Mutating an antibody against an IrrE N-terminal-like domain

The target was an IrrE N-terminal-like domain-containing protein from Lachnospiraceae, and the sequence used may represent just one domain of it. The site combined a hydrophobic patch of helix and strand, nearby arginines and exposed loops. The binder was an antibody Fv.

Target sequence: MADSGKVFERLVHLATSKGIIVRFAPLQAYDARLKGNRIAIRQGLPTIEDINYNLAHELAHLYLHYDKGDTVNSKFNEQYEEQADRAAKMLLEVIA

Starting design: VH: EVQLQQSGAELVRPGALVKLSCKASGFTFTNYDIHWVKQRPEQGLELIGWIDAYDGDTIYDPKFQDKASITADTSSNTAYLQLSSLTSEDTAVYYCARSGVKPMGYWGQGTTLTVSS VL: DIKMTQSPSSMSASLGESVTITCKASRDIGLGLSWYQQKPWKSPKTLIYYASFLADGVPSRFSGSGSGQDYSLTISSLESDDTATYYCLQMGDKTLTFGSGTKLELK

A model of the two together, with the target as the first chain:
């Protein structure tokens, strides 16, 4: 049975297979952030589903926006975030 | 193999300053956080603070804000813990630990510090 | 600051029994809790992270549960190798706080 804990393990495995380091950090403005080869997830998120969504969202940026520079401060930020959200939802359905 | 090799035991006088080291190998040092933990004899674990090895940013437990200084040298893959104005309360084993997806997932062997008058 | 209340402070149990150790946080820390095992004169070893994820190489008779403010570590089918002190660690804010520890001895 694929539960949220199994989804988390699979997402971390996927990140590791691409040389991406997942860590937890006391982020203030964001629940997660991708910078280079590091994905930081905010400490103390309330559910595994929140962790999974945020991790999947940042992984989606790797596949969609790796050549766009700093997507957070881009004038296309809303577009990039919407694209990452859709891709994250698909990734979560496939990996589950 | 992930390893954190800590410096050897120290015997020091009250009021002195000491710098403990934690040399990393088997992983990319700048990808992880290094935590420092104190354990007094027969006592529990206390966080001192930690450093993001990527940018050198540090966070300290308030109890150690004026006692400890944590640094990292990326050229030698070594984290340091400096303790100042030593008293008998500083007699303890000091651990470093690497944190990534597993908080404090790998630990050094510990360094025993004895502060004796 | 987040206070952690770990209980019991010590306990004795027989081989094959199941025991439960608890940690309570002074406020909601979500899944931000880990469990560590420390044997005498040894460095701590990670058992559980994010409340319930078993670390690599840890036997499945160890399990963690809880969220919010209340967390438990359960050790089923106790073995003599389980004699150790167990600590929880909160990761709900910038600073991290250990519980006071639970010393487990087998009869």
């Amino acid at each position: 049975m694929a539960d949220s804990g199994k989804v988390f393990e699979r997402l971390v495995h996927l990140a590791t297979s691409k040389g991406i380091i997942v860590r937890f950090a006391p982020l203030q403005a964001y629940d997660a952030r991708l910078k280079g080869n590091r994905i930081a997830i905010r400490q103390g998120l309330p559910t595994i589903e929140d962790i999974n969504y945020n991790l999947a969202h940042e992984l989606a940026h790797l596949y969609l926006h790796y050549d766009k520079g700093d997507t957070v401060n881009s004038k296309f930020n809303e577009q990039y975030e919407e694209q990452a959200d859709r891709a994250a939802k698909m990734l979560l359905e496939v990996i589950a | 193999e992930v390893q954190l090799q800590q410096s050897g035991a120290e015997l020091v006088r009250p009021g002195a300053l000491v710098k403990l080291s934690c040399k990393a190998s088997g992983f990319t040092f700048t990808n992880y956080d290094i935590h420092w933990v104190k354990q007094r004899p027969e006592q529990g674990l206390e966080l001192i603070g930690w450093i993001d090895a990527y940018d050198g940013d540090t966070i300290y437990d308030p109890k150690f804000q004026d006692k400890a200084s944590i640094t990292a040298d990326t050229s030698s893959n070594t984290a340091y813990l400096q303790l100042s104005s030593l008293t008998s309360e500083d007699t303890a084993v000091y651990y470093c630990a690497r944190s990534g997806v597993k908080p404090m997932g790998y630990w050094g062997q510990g360094t025993t510090l004895t502060v004796s008058s | 600051d987040i206070k952690m209340t770990q209980s019991p402070s010590s306990m004795s149990a027989s081989l094959g029994e199941s025991v439960t150790i608890t940690c309570k946080a002074s406020r909601d820390i979500g899944l931000g809790l880990s469990w560590y095992q420390q044997k005498p004169w040894k460095s701590p070893k990670t058992l559980i992270y994010y409340a319930s994820f078993l670390a690599d190489g840890v036997p499945s008779r160890f399990s963690g549960s809880g969220s919010g403010q209340d967390y438990s570590l359960t050790i089923s089918s106790l073995e003599s190798d389980d004699t150790a002190t167990y600590y929880c660690l909160q990761m709900g804010d910038k600073t991290l706080t250990f519980g006071s520890g639970t010393k487990l001895e087998l009869k």

Binder residues are marked HC (heavy chain) or LC (light chain), and residues with neither mark belong to the target. Numbering runs sequentially along each chain and follows no antibody scheme. All structures and outcomes here were computed, with effects on binding inferred from models of the complex and never measured.

In the starting model, HC D33 formed a salt bridge with R23, HC D52 paired with R23 and R38, and HC V101 sat among F8, V12 and V22. The light chain reached the helical residues G5, F8 and I48 and the loop from Q43 to T47. Each variant was built on the best design so far, the incumbent, and compared with it.

Variant 1. HC D52G was disfavored by the calculation. The aspartate in CDR-H2 had formed salt bridges with R23 and R38, and with glycine there the complex could not be modelled reliably. Removing a negative charge from beside these arginines probably cost the binder an anchor. The starting design remained the incumbent.

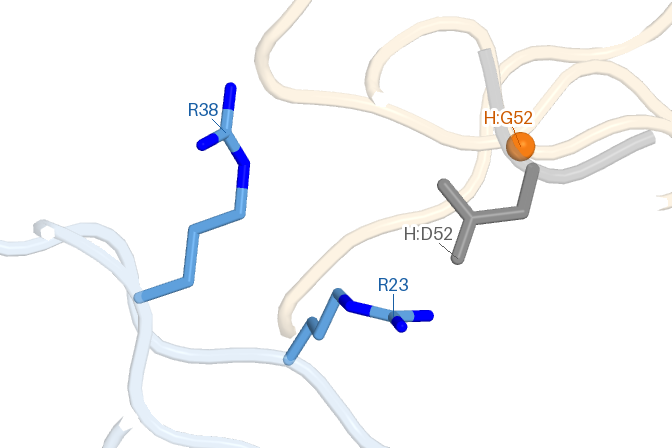
HC D52G beside R23 and R38, with the old side chain in gray, the new one in orange and target residues in blue. Only one of the repeated predictions is pictured each time, with dashes for its possible hydrogen bonds; the text counts only contacts that most of the models share.

Variant 2. HC Y32H made little difference to the calculation and was not kept. The CDR-H1 tyrosine had rested against I21, whereas the smaller, more polar histidine found no consistent partner. That contact seemed to contribute little.

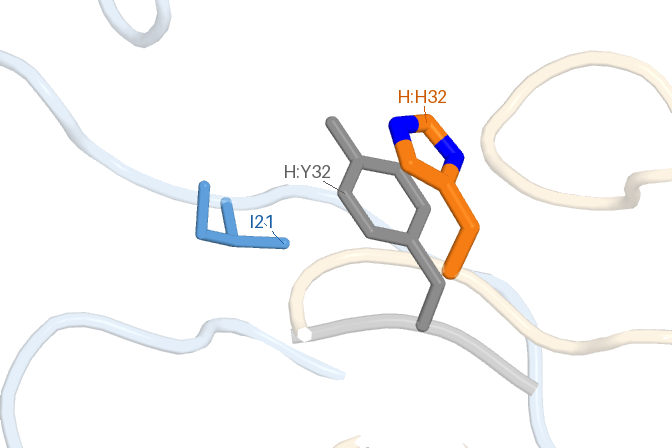
HC Y32H and the target's I21.

Variant 3. LC M91L came out about level with the incumbent. Methionine in CDR-L3 had only grazed Q43 and G44, while leucine settled against Q43. Exchanging one sizeable hydrophobic side chain for another gave no clear predicted advantage, so methionine stayed.

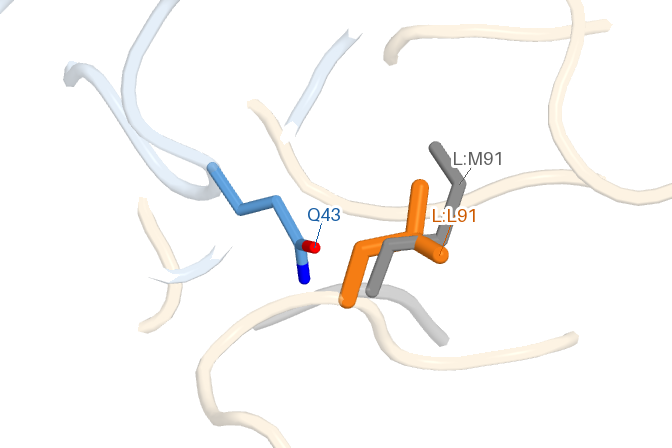
LC M91L next to Q43.

Variant 4. HC Y32T was neither favored nor disfavored. Like histidine, threonine failed to keep the tyrosine's contact with I21. This strengthened the inference that the ring was dispensable, although the unchanged incumbent still carried it.

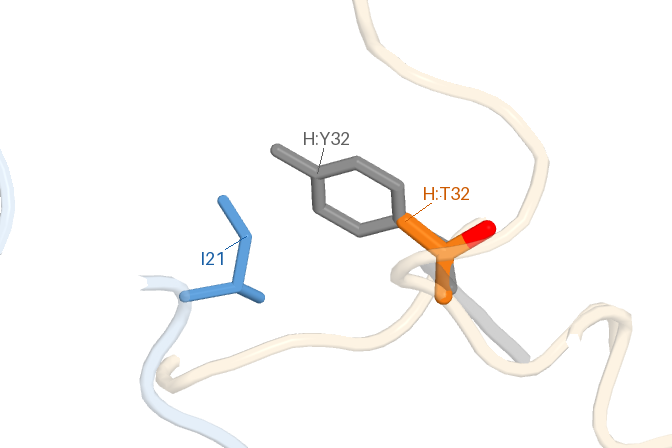
HC Y32T shown with I21.

Variant 5. The calculation favored LC F53L. Phenylalanine in CDR-L2 had lain against G5, F8 and I48; leucine gave up G5 but kept the hydrophobic partners. A smaller, branched side chain may have fitted this helical surface more comfortably than a flat ring, though the contacts alone did not explain the gain. This variant became the incumbent.

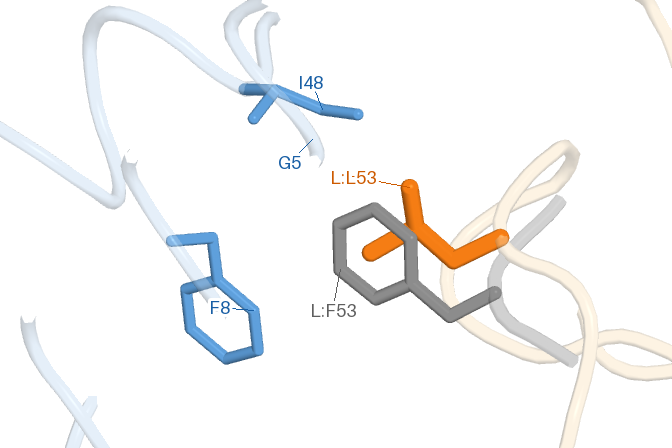
LC F53L among G5, F8 and I48.

Variant 6. LC L53T was strongly disfavored. Where leucine had covered F8 and I48, threonine left the binder without a dependable predicted position on the target. It is shorter and carries a hydroxyl, so it was probably a poor match for this greasy surface. Leucine was retained.

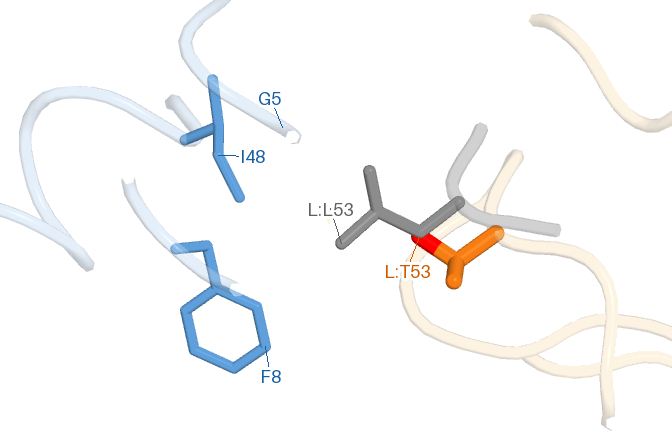
LC L53T with G5, F8 and I48.

Variant 7. The calculation disfavored LC G32R by a wide margin. The CDR-L1 glycine had just brushed G44, and the arginine variant yielded no trustworthy arrangement of the complex. There may have been no room for a long, charged side chain so near the target loop, and the mutation was dropped.

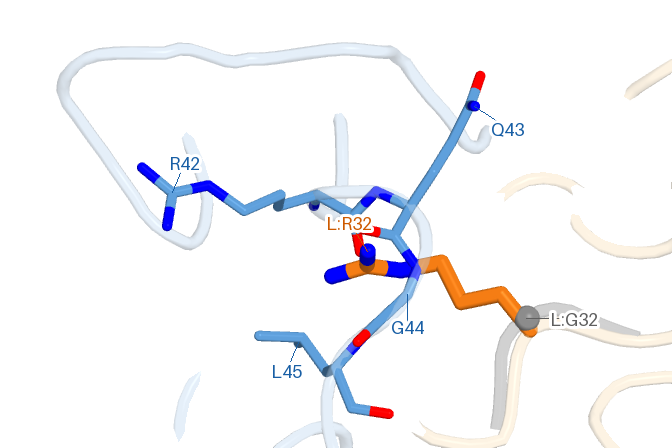
LC G32R, laid onto the earlier design's pose, with R42, Q43, G44 and L45.

Variant 8. LC M91T was disfavored and set aside. In the current incumbent, methionine lay against Q43 and hydrogen-bonded to it through its own backbone. Threonine only skimmed Q43 and G44, and the backbone hydrogen bond from LC D93 to Q43 vanished too. Since leucine had been tolerated, the position seemed to need a longer nonpolar side chain to seat CDR-L3.

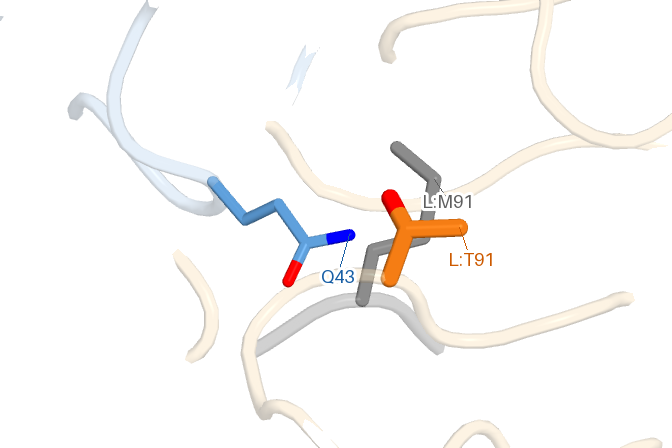
LC M91T beside Q43.

Variant 9. The calculation disfavored HC D52K. Lysine lost the salt bridges to R23 and R38, found no stable partner, and the binder shifted. HC V101 gained contact with V12 but lost its backbone hydrogen bond to V22, while HC W50 left P26 and LC Y50 left I51. Together with the glycine result, this suggested that the negative charge mattered. Aspartate stayed.

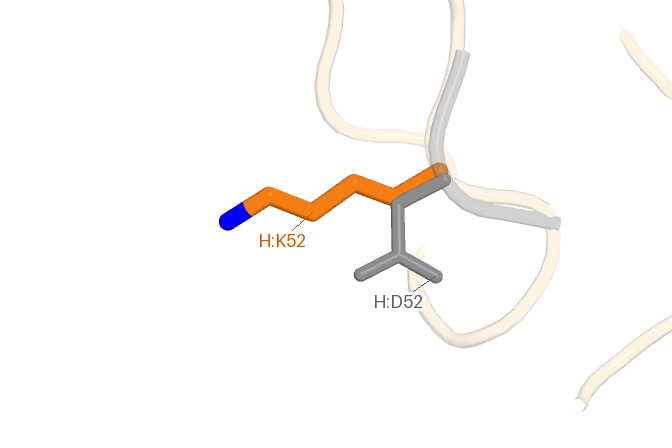
HC D52K, with the old binder laid onto the new pose and no target residue near enough to draw.

Variant 10. LC L31T was favored by the calculation. Leucine in CDR-L1 had touched P46, T47 and I48 and shared a backbone-to-backbone hydrogen bond with L45. Threonine kept that bond, added a side-chain hydrogen bond to the L45 backbone, and nestled against L45, T47 and I51. A short hydroxyl-bearing side chain plausibly suited the loop's exposed main chain.

Elsewhere, HC V101 gained V12, LC Y50 gained F8 and LC M91 gained F24, while the bond from HC V101 to V22 and the contact of LC L53 with F8 were lost. The new incumbent carried LC F53L and LC L31T.

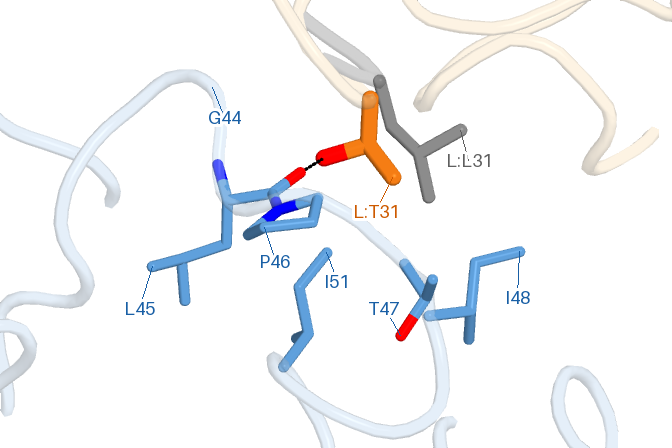
LC L31T with G44, L45, P46, T47, I48 and I51.

Variant 11. LC D93P left the predicted outcome essentially unchanged and was not adopted. Aspartate had bonded to Q43 through its backbone, whereas proline made only glancing contact with P26, Q28 and Q43. LC M91 lost its bond to Q43 and LC K94 left P26. However, LC G92 picked up a backbone bond to Q43 and HC V101 regained its bond to V22, which may have compensated.

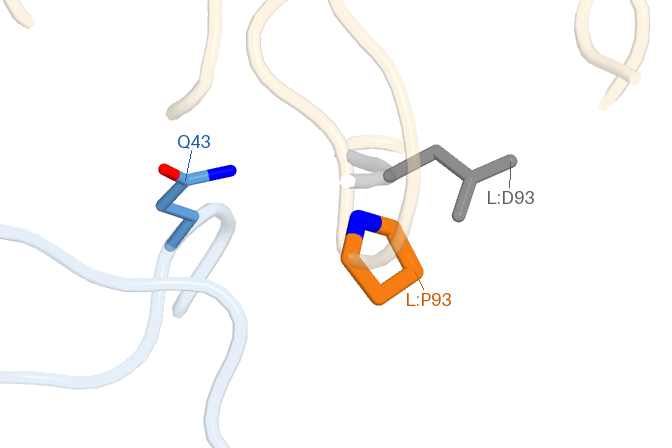
LC D93P near Q43.

Variant 12. LC L53P was heavily disfavored. Proline touched I48 just as leucine had, and HC V101 recovered its backbone bond to V22, so the contacts did not account for the drop. Proline's rigid ring and missing backbone NH may have strained CDR-L2. Leucine was kept.

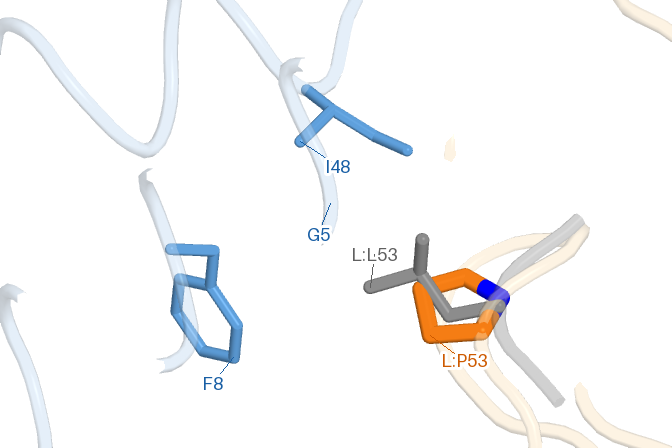
LC L53P with G5, F8 and I48.

Variant 13. The calculation was indifferent to LC Y49S. This framework tyrosine had been at the very edge of F8, and serine made no lasting contact. LC L53 returned to F8 and HC V101 bonded to V22 again. The tyrosine appeared peripheral, and the incumbent stood.

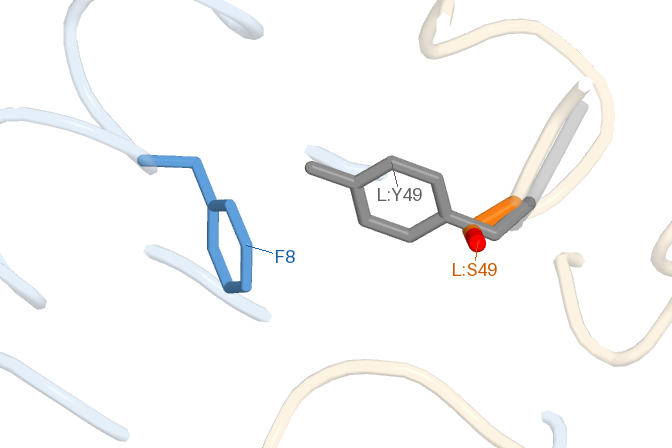
LC Y49S and the target's F8.

Variant 14. HC V101F finished about even with the incumbent. Phenylalanine in CDR-H3 met the same partners as valine, F8, V12 and V22, and made the backbone bond to V22, while LC L53 regained F8. The patch seemed to accept a larger hydrophobic group without rewarding it, so valine remained.

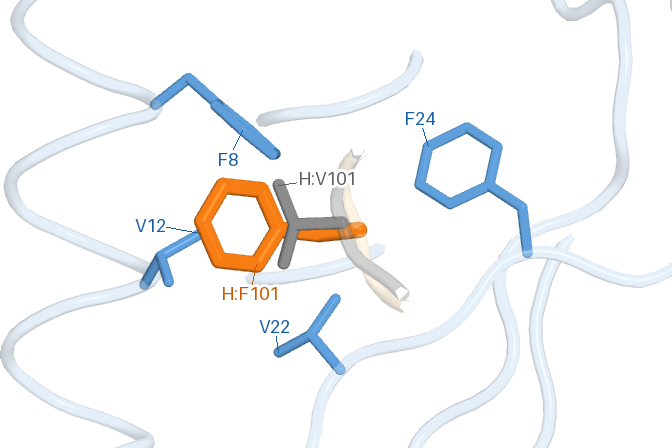
HC V101F among F8, V12, V22 and F24.

Variant 15. LC T31K was disfavored by the calculation. Lysine preserved the backbone-to-backbone bond with L45 and touched T47 and I48, but lost threonine's side-chain bond and its packing against L45 and I51. HC V101 also left V12, although LC L53 gained F8. A long, charged side chain probably fitted this largely nonpolar spot less well, and threonine was retained.

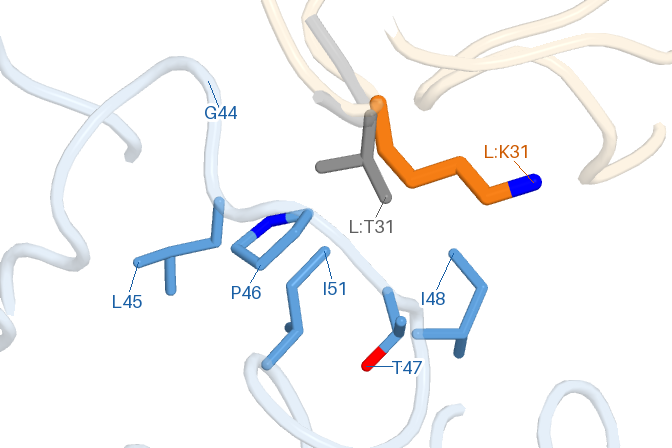
LC T31K with G44, L45, P46, T47, I48 and I51.

Variant 16. The calculation strongly disfavored LC G30L. Glycine in CDR-L1 had lightly touched G44, L45 and P46, and leucine pressed against them more fully. LC L53 gained F8, but LC T31 lost I51, LC Y50 lost F8 and HC V101 lost V12. The added bulk may have pushed neighboring residues out of place, or the loop may have needed glycine's flexibility. Glycine stayed.

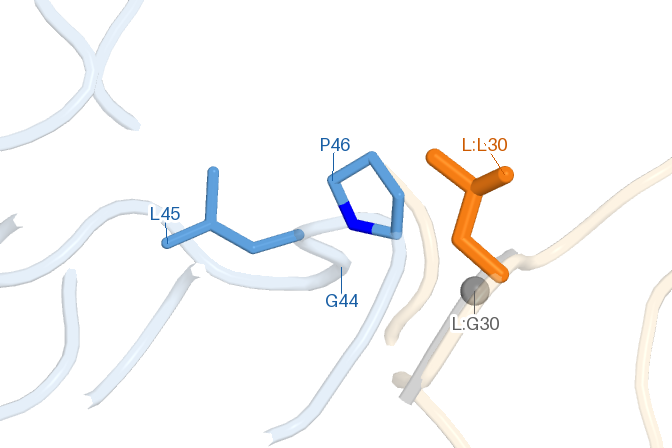
LC G30L against G44, L45 and P46.

Variant 17. HC Y54R was favored by the calculation. The CDR-H2 tyrosine had leaned on R38; arginine kept that contact and added a hydrogen bond to N37, despite bringing its positive charge close to R38. HC N31 also bonded to N37, HC Y32 met I21 and HC S99 met F24. Meanwhile HC V101 left V12, LC Y50 left F24 and LC M91 stopped packing against Q43. The new hydrogen bonds may have outweighed the repulsion, perhaps with nearby HC D52 offsetting the charge. The mutation was carried forward.

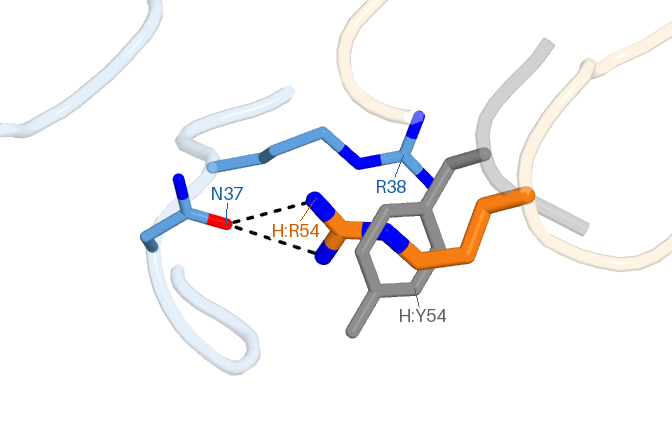
HC Y54R beside N37 and R38.

The best design overall combined LC F53L, LC L31T and HC Y54R. The calculation strongly favored it over the starting design, and its interface was predicted with confidence.

Final design: VH: EVQLQQSGAELVRPGALVKLSCKASGFTFTNYDIHWVKQRPEQGLELIGWIDARDGDTIYDPKFQDKASITADTSSNTAYLQLSSLTSEDTAVYYCARSGVKPMGYWGQGTTLTVSS VL: DIKMTQSPSSMSASLGESVTITCKASRDIGTGLSWYQQKPWKSPKTLIYYASLLADGVPSRFSGSGSGQDYSLTISSLESDDTATYYCLQMGDKTLTFGSGTKLELK

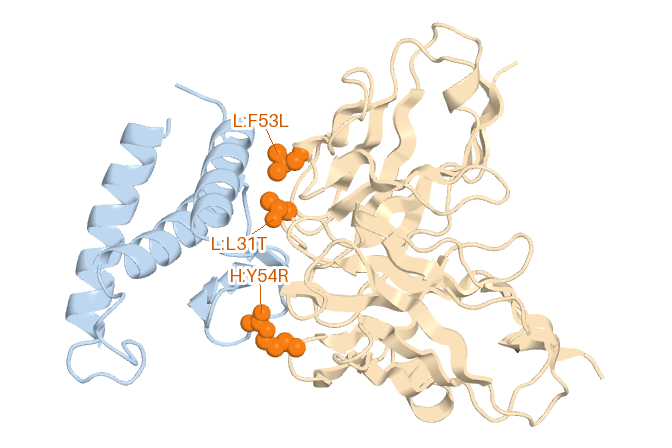
The whole final complex, with the target in pale blue, the binder in pale orange and side chains that differ from the start as orange spheres.

On the polar side of this target, the predictions favored an acidic residue at HC position 52 facing R23 and R38, and arginine at HC position 54 within reach of N37. HC D33 also paired with R23, though it was never varied. On the hydrophobic side, they favored leucine at LC position 53 against F8 and I48, and accepted either valine or phenylalanine at HC position 101 against F8 and V22.

Along the loop from Q43 to T47, the predictions favored a close approach with hydrogen bonds involving the main chain: threonine at LC position 31 for L45, glycines on either side of it, and methionine or leucine at LC position 91 beside Q43. HC Y32, LC Y49 and LC D93 tolerated the replacements tried. The changes to avoid, by these predictions, were removing or reversing the charge of HC D52, adding bulk at LC G30 or LC G32, and placing lysine at LC position 31, threonine at LC position 91, or threonine or proline at LC position 53.